Fitting a nanobody to an acidic, partly hydrophobic protein surface

The site on this target, a phosphopantetheine-binding protein from Actinomycetes, poses a problem of mixed chemistry. Exposed leucines and alanines lie among aspartates and glutamates, across short helices and the loops that join them. A binder has to cover the nonpolar groups without stranding the neighboring carboxylates, which are costly to take out of water. Every structure and outcome here was computed, with designs judged on their predicted interfaces and never in an assay.

The target sequence was: MNAPPSTSEDRQLTVDALRRAVPGLVPEDLDDLADADPLRERLELDSLDFLAFAETLAATARVRIDETDYPDLATLGSCVAFLHRRRASTP

The starting nanobody was: QVQLQESGGGLVQAGGSLRLSCAASGNISSLGAMGWYRQAPGKEREFVAGIFGSITMYADSVKGRFTISRDNAKNTVYLQMNSLKPEDTAVYYCAALDLERNSRYWGQGTQVTVSS

Here is the predicted structure of the unmutated complex.
């Protein structure tokens, strides 16, 4: 059983997944994100970029993500909340 | 360099089916997500479906009708298109993300025409 993750760990996992999965992002793009910023619009992610982000996040955070979860991955803040729920309650 | 070659397009009546293939070749070891986009005349290119690992994504307009799959051994992605409608008429492009080279690759496109 994994220890419950912290919110700062969830945020770092999200930022790291964006950086790793989406070609062309620079540190300034990620450093300036507010928690409420819509990720796809703010970072100009098309759907294939978002898919790569979601798979990378699932793999590195060791959580299950499917298409019904995508609305919960709209902002940095919602990603953190999603990870907190899934990593804390994953069997 | 990576080459993407689409095949399987053509003319089909509404309600029919087509299966598109996209074969990737070249230096493909770092390819990640792959998928399909389409562009109808006078419109912007739009996402249709994508696959990376076990995760898939579909445009709302094709959910339940189109299925994307990938044969990793052949480095080929397929798009099964069922219950085709005239509004599905477009040039379909394969796309792939190369995570190590920070680039996106496109195929040359295959025409799908759905007659009423």
């Amino acid at each position: 059983m994994n220890a419950p993750p912290s919110t700062s760990e969830d945020r770092q996992l999200t930022v790291d997944a964006l950086r790793r999965a989406v070609p062309g992002l620079v540190p300034e793009d990620l450093d300036d994100l507010a928690d409420a910023d819509p990720l796809r619009e703010r970072l100009e992610l098309d759907s294939l970029d978002f898919l790569a982000f979601a798979e990378t996040l699932a793999a590195t955070a060791r959580v299950r993500i499917d298409e019904t979860d995508y609305p919960d991955l709209a902002t940095l803040g919602s990603c953190v909340a999603f990870l907190h729920r899934r990593r804390a309650s994953t069997p | 360099q990576v080459q993407l070659q689409e095949s399987g397009g053509g003319l089909v009546q509404a309600g029919g089916s087509l299966r598109l293939s996209c074969a990737a070749s070249g230096n493909i070891s770092s390819l990640g997500a792959m998928g399909w986009y389409r562009q109808a005349p006078g419109k912007e290119r739009e996402f249709v479906a994508g696959i990376f690992g076990s995760i898939t994504m579909y445009a709302d307009s094709v959910k339940g009708r189109f299925t994307i799959s990938r044969d990793n051994a052949k480095n080929t992605v397929y798009l099964q298109m069922n219950s085709l409608k005239p509004e599905d008429t477009a040039v379909y492009y394969c796309a792939a993300l190369d995570l190590e080279r920070n680039s996106r690759y496109w195929g040359q496109g295959t025409q799908v025409t759905v007659s009423s």

Residues are numbered sequentially along each chain, with no antibody numbering scheme. In the starting model, the target's helical L48 was surrounded by the binder's A33, Y37, F47 and L97, while CDR2 lay across the target's L51, A52 and E55. Binder Y37 also hydrogen-bonded to target D46 and the backbone of L48. Salt bridges joined binder R104 to target D46 and D49, and binder K63 to target E67. All changes were made in the binder, each variant being built on and compared with the best design so far, called the incumbent.

1. M57->I, in CDR2, scored about level with the starting design. The methionine had lain against the target's S47, F50, L51 and Y70, whereas the shorter, branched isoleucine reached only L51 and Y70. The contacts with S47 and F50 apparently contributed little. With nothing gained, the methionine stayed.

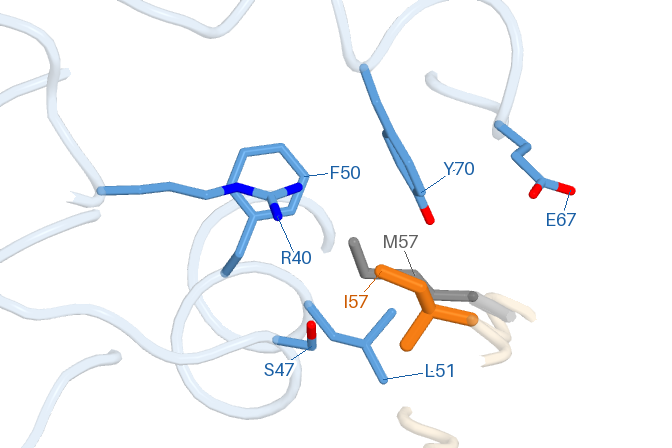
M57->I beside target S47, F50, L51 and Y70, with the old side chain in gray, the new one in orange and the target's residues in blue. Dashes in these pictures mark polar contacts in a single prediction; a bond that most other predictions lack is treated as absent in the text.

2. L99->E, in CDR3, left the predicted stability of the complex essentially unchanged. The leucine had rested on the target's A21, and the glutamate only grazed target R20 and T56. An acid near an arginine might have formed a salt bridge, but none appeared. Giving up the small nonpolar contact had no evident cost either, which suggested a peripheral position. L99 was retained.

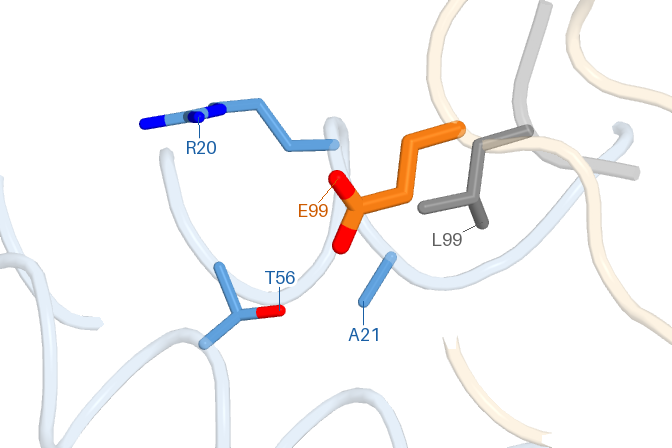
L99->E with target R20, A21 and T56.

3. G35->Y in CDR1, Y58->K in CDR2 and A95->P in CDR3, made together, scored far below the incumbent. Binder G35 and A95 had each been just within reach of the target's L48, and the backbone of binder Y58 had hydrogen-bonded to target E67. The variant could not be placed on the target with confidence, so there were no new contacts to interpret. A tyrosine might have crowded L48, and a proline, which lacks an amide hydrogen, might have disturbed the strand leading into CDR3. This variant could not separate the three changes, and none was kept.

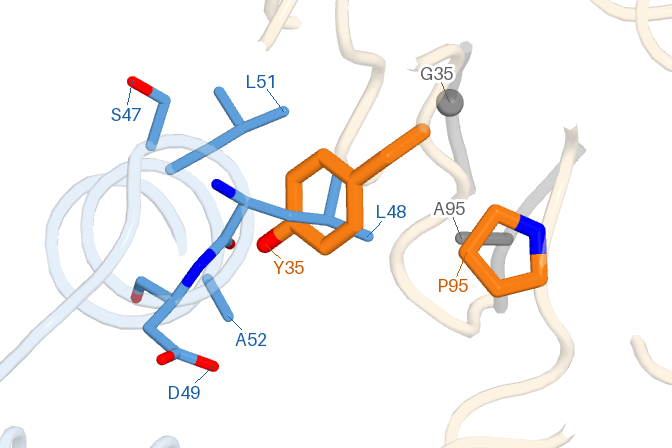
G35->Y and A95->P, with the variant laid onto the earlier design's pose near target S47, L48, D49, L51 and A52.

4. F52->Y, in CDR2, scored neither above nor below the incumbent to any clear degree. The tyrosine covered the same stretch of target helix as the phenylalanine, namely L51, A52 and E55, and its hydroxyl found no hydrogen-bond partner on the target. Nearby, binder I55 picked up contacts with target A54 and I65, without a detectable benefit. The two rings seemed interchangeable, and F52 remained.

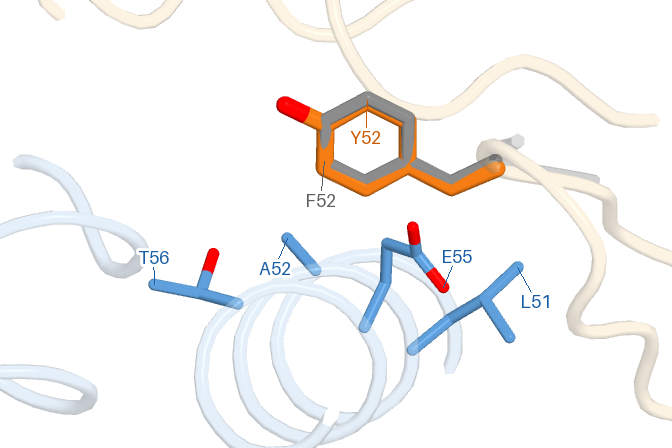
F52->Y against target L51, A52, E55 and T56.

5. Y58->A, also in CDR2, made no appreciable difference to the score. The tyrosine had hydrogen-bonded to the target's E67 through its backbone, while the alanine was left only in marginal contact with that residue. Binder I55 again gained a contact with target I65. Neither the ring nor that hydrogen bond appeared to be essential, though removing them offered no advantage, and the incumbent stood.

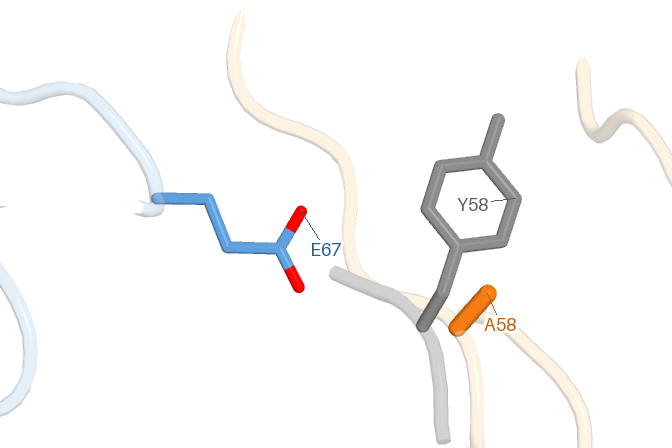
Y58->A next to target E67.

6. G35->I was predicted to destabilize the complex severely. The glycine had sat at the very limit of contact with the target's L48, and with isoleucine in its place no reliable binding arrangement emerged. It is tempting to offer an exposed leucine another hydrophobic side chain, but the glycine was probably supplying the room that L48 occupied. A lone substitution here was enough to lose the pose, which made G35->Y a plausible contributor to the result of variant 3. The glycine was kept.

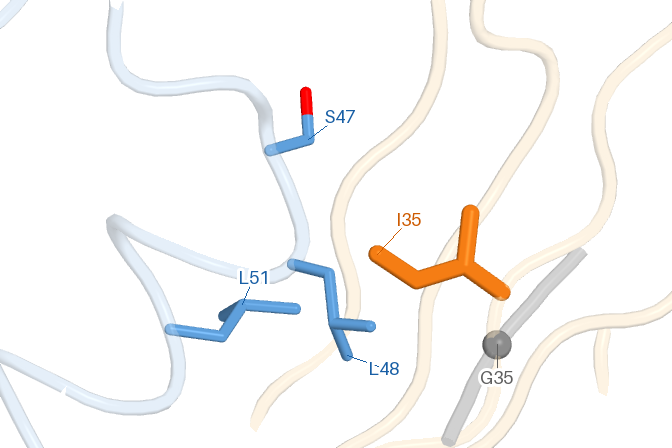
G35->I near target S47, L48 and L51.

7. I55->K, in CDR2, scored above the incumbent. The isoleucine had made nonpolar contacts with the target's L51 and E55. The lysine let go of L51, still lay along E55, and reached a salt bridge with D66 in a target loop. This brought it close to the like charge of target R64, but the new ion pair apparently outweighed any repulsion. Lysine suits such an edge, since its methylenes can pack while its charged tip stays near water and an acid. This variant became the incumbent.

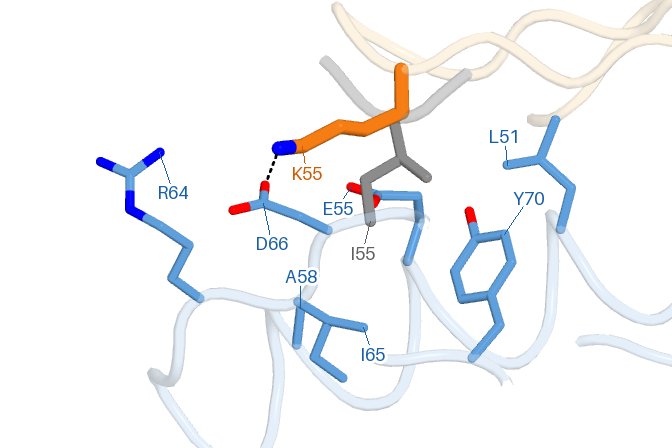
I55->K among target L51, E55, R64, I65 and D66.

8. G35->E, made on the new K55 design, fell far below it in score. Where the glycine had lightly touched the target's L48, the glutamate held no consistent contact at all, and the binder shifted on the target. Binder A33 lost target A52, and binder Y37 lost both its hydrogen bond and its packing with target D46. A carboxylate was an unlikely partner for a leucine flanked by aspartates. Since the uncharged isoleucine had also been very damaging, however, lack of space was the simpler common explanation. The change was discarded.

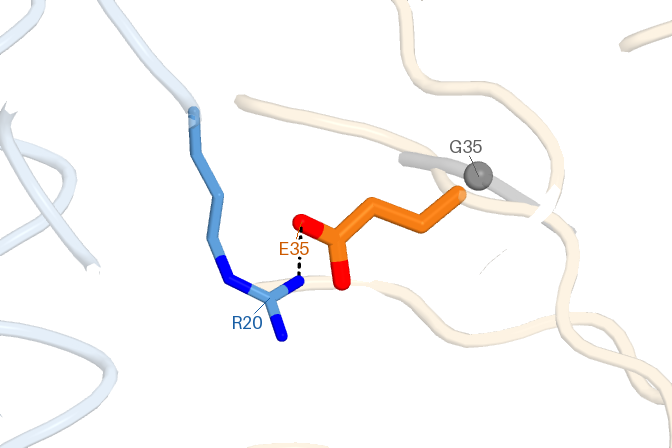
G35->E, with the old binder laid onto the new pose and target R20 drawn.

9. A95->S, at the base of CDR3, came out about even with the incumbent. Serine, like the alanine before it, only brushed the target's L48. The extra hydroxyl was small enough to be accommodated but made no new interaction with the target, so A95 was left in place.

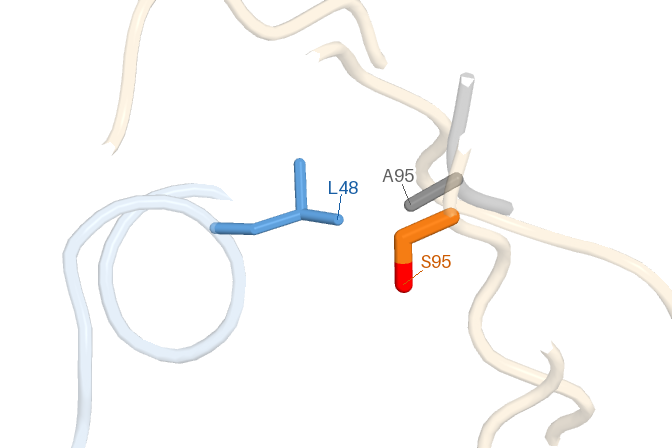
A95->S beside target L48.

10. M57->H was predicted neither to stabilize nor to destabilize the complex. In the incumbent, the methionine touched the target's S47, L51 and Y70. The histidine gave these up to lie against target E67 and hydrogen-bond to it. A polar contact may have compensated for the lost packing, or, as the isoleucine had also suggested, little depended on this side chain. M57 was again retained.

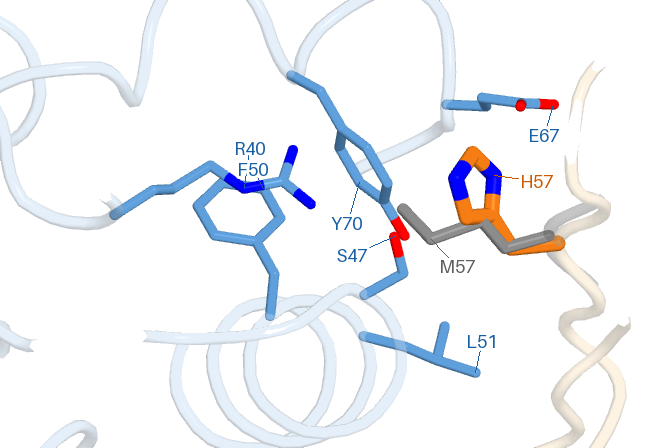
M57->H with target S47, L51, E67 and Y70.

11. F52->I in CDR2, combined with L97->Y and S103->W in CDR3, scored below the incumbent. Isoleucine at 52 kept the target's L51 and E55 but no longer reached A52, and binder K55 lost its packing on target E55. Tyrosine at 97 preserved the leucine's contacts with target P23 and L48 and added packing and a hydrogen bond to D49. The tryptophan, like the serine it replaced, scarcely met target P23. Thinner coverage of the helix or extra bulk in CDR3 could each have been responsible, and all three changes were dropped.

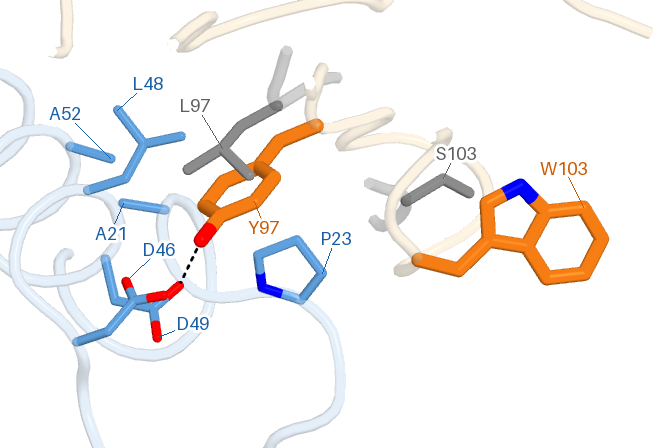
L97->Y and S103->W near target A21, P23, D46, L48 and D49.

12. L97->N on its own was predicted to stabilize the complex. The leucine had offered only nonpolar contact, to the target's P23 and L48. The asparagine stayed against P23 and hydrogen-bonded both to the backbone of target A21 and to D49, linking two separate segments of the target. Around it, binder Y37 regained its hydrogen bond to the backbone of target L48 and binder R104 came to rest on that leucine, while binder F47 lost touch with it. A compact, neutral amide probably suited this spot because it could satisfy polar groups that leucine merely covered. The design with K55 and N97 became the incumbent.

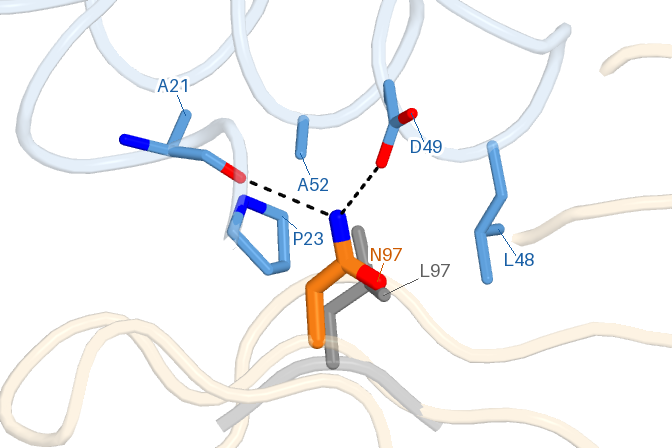
L97->N among target A21, P23, L48 and D49.

13. N97->E lowered the score relative to that new incumbent. The glutamate made contact with the target's P23 and L48, but both of the asparagine's hydrogen bonds were gone, and its negative charge lay close to target D46 and D49. Polarity alone was evidently not enough. The position seemed to favor a hydrogen-bond donor, which an ionized glutamate side chain cannot be, and repulsion from the aspartates probably added to the cost. N97 stayed.

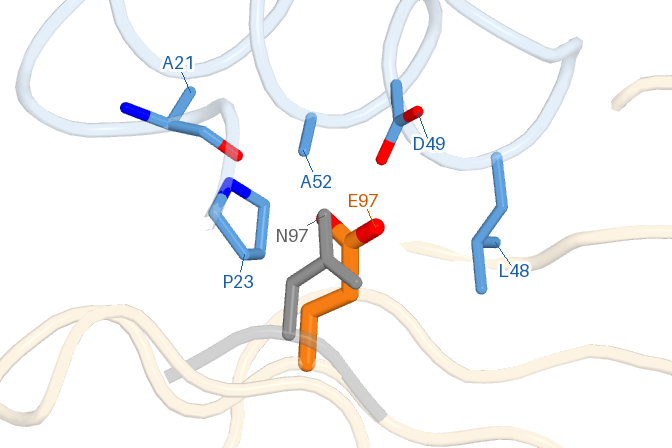
N97->E with target A21, P23, L48 and D49.

14. S29->F, in CDR1, scored much the same as the incumbent. Neither the serine nor the phenylalanine made a persistent contact with the target. An aromatic ring contributes to packing only when it has a surface to lie on, and the target offered none here. The change was not adopted.

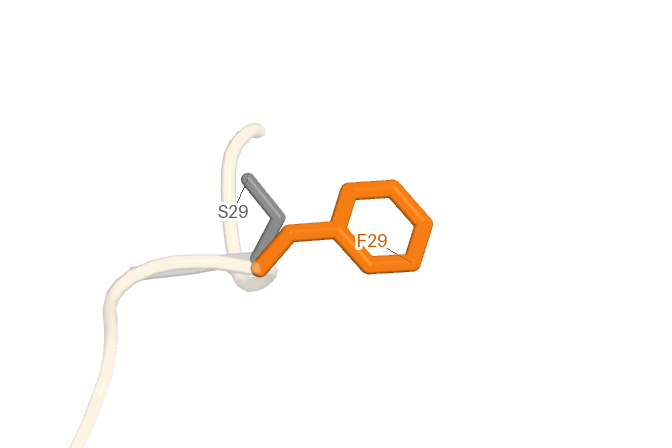
S29->F, with no target residue close enough to be drawn.

15. K55->I, A95->M and R104->L, introduced together, were predicted to destabilize the complex greatly. Isoleucine at 55 traded the salt bridge with the target's D66 for packing against target L51, E55, I65 and Y70, and the backbone of binder T56 gained a hydrogen bond to Y70. Methionine at 95 made fuller contact with target L48. Leucine at 104, in CDR3, lost the arginine's salt bridges to target D46 and D49 and its packing on P23 and L48, barely reaching D46. Binder Y37 and N97 also lost some of their contacts. Added hydrophobic contact thus did not appear to replace the ion pairs. Isoleucine at 55 had already compared poorly with lysine, but the share of each change was unresolved, and the incumbent was unchanged.

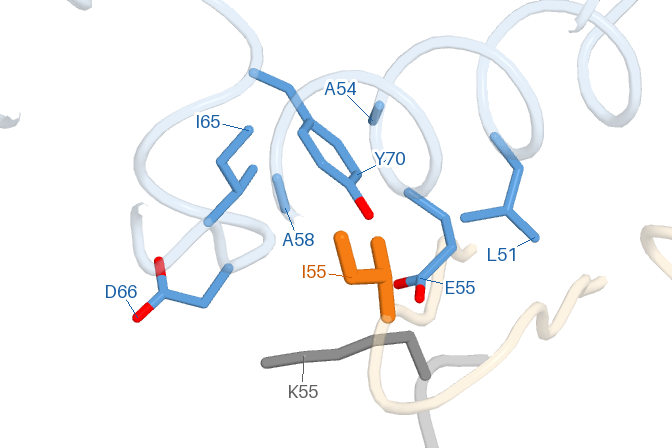
K55->I among target L51, E55, I65, D66 and Y70.

16. R104->Y alone scored far below the incumbent. The tyrosine still touched the target's L48 and hydrogen-bonded to both D46 and D49, but these neutral bonds replaced the arginine's two salt bridges, and the contact with target P23 was lost. The effects spread across the interface: binder Y37 lost its bond to the backbone of target L48, and binder K55 switched its salt bridge from target D66 to E55. Together with variant 15, this suggested that the paired aspartates needed a positive charge, which hydrogen bonding alone could not replace. R104 was kept.

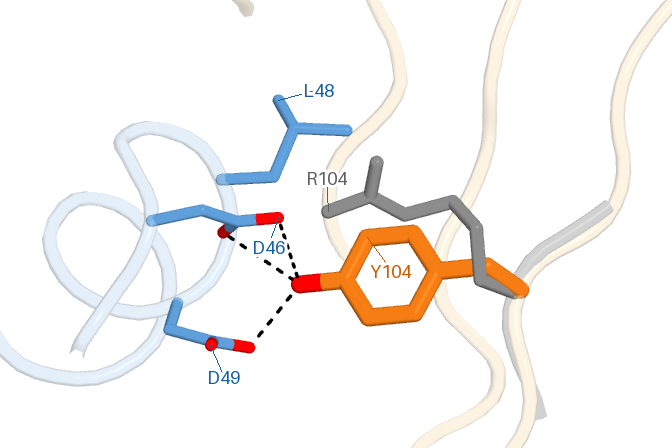
R104->Y, with the old binder laid onto the new pose, beside target D46, L48 and D49.

17. S29->F and L31->F in CDR1, together with F52->M in CDR2, scored above the incumbent. Positions 29 and 31 had no stable contact with the target before or after. Methionine at 52 covered the same target residues as the phenylalanine, L51, A52 and E55, and binder N97 gained a contact with target L48. The flexible methionine may have fitted the helix more closely, or the CDR1 changes may have acted indirectly, but the contacts did not really explain the gain. S29->F had been neutral alone, and the other two changes were never tested singly, so none could be given the credit. All three were carried forward.

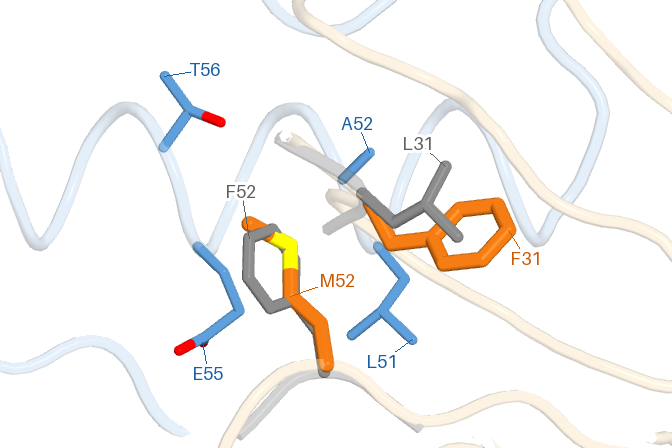
F52->M and L31->F, with target L51, A52, E55 and T56.

That last variant was the best design of the run and scored far above the start, with a confidently predicted interface. It carried S29->F, L31->F, F52->M, I55->K and L97->N.

Its sequence was: QVQLQESGGGLVQAGGSLRLSCAASGNIFSFGAMGWYRQAPGKEREFVAGIMGSKTMYADSVKGRFTISRDNAKNTVYLQMNSLKPEDTAVYYCAANDLERNSRYWGQGTQVTVSS

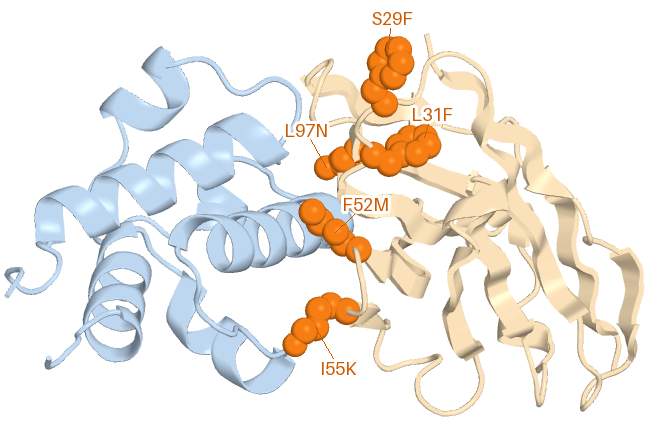
The whole final complex, with the target in pale blue, the binder in pale orange and the side chains that differ from the start as orange spheres.

For this target, the predictions favored a binder that left room for L48 and answered the surrounding acids with positive charges or hydrogen-bond donors. Target L48 was held by binder A33, Y37, N97 and R104, with glycine at 35 apparently providing clearance. The target's D46 and D49 were best served by arginine at 104, supported by Y37 and by a small neutral amide at 97 that also reached the backbone of target A21. On the other flank, the models preferred lysine at 55, paired with target D66, and kept a sizeable side chain at 52, methionine or an aromatic, across target L51, A52 and E55. The salt bridge from binder K63 to target E67 was present at both start and finish but was never tested. Binder positions 29, 57, 58 and 99 tolerated the single changes tried, and 95 accepted serine. The predictions argued against filling the space at 35, putting an acid at 97, or exchanging the positive charges at 55 and 104 for neutral packing.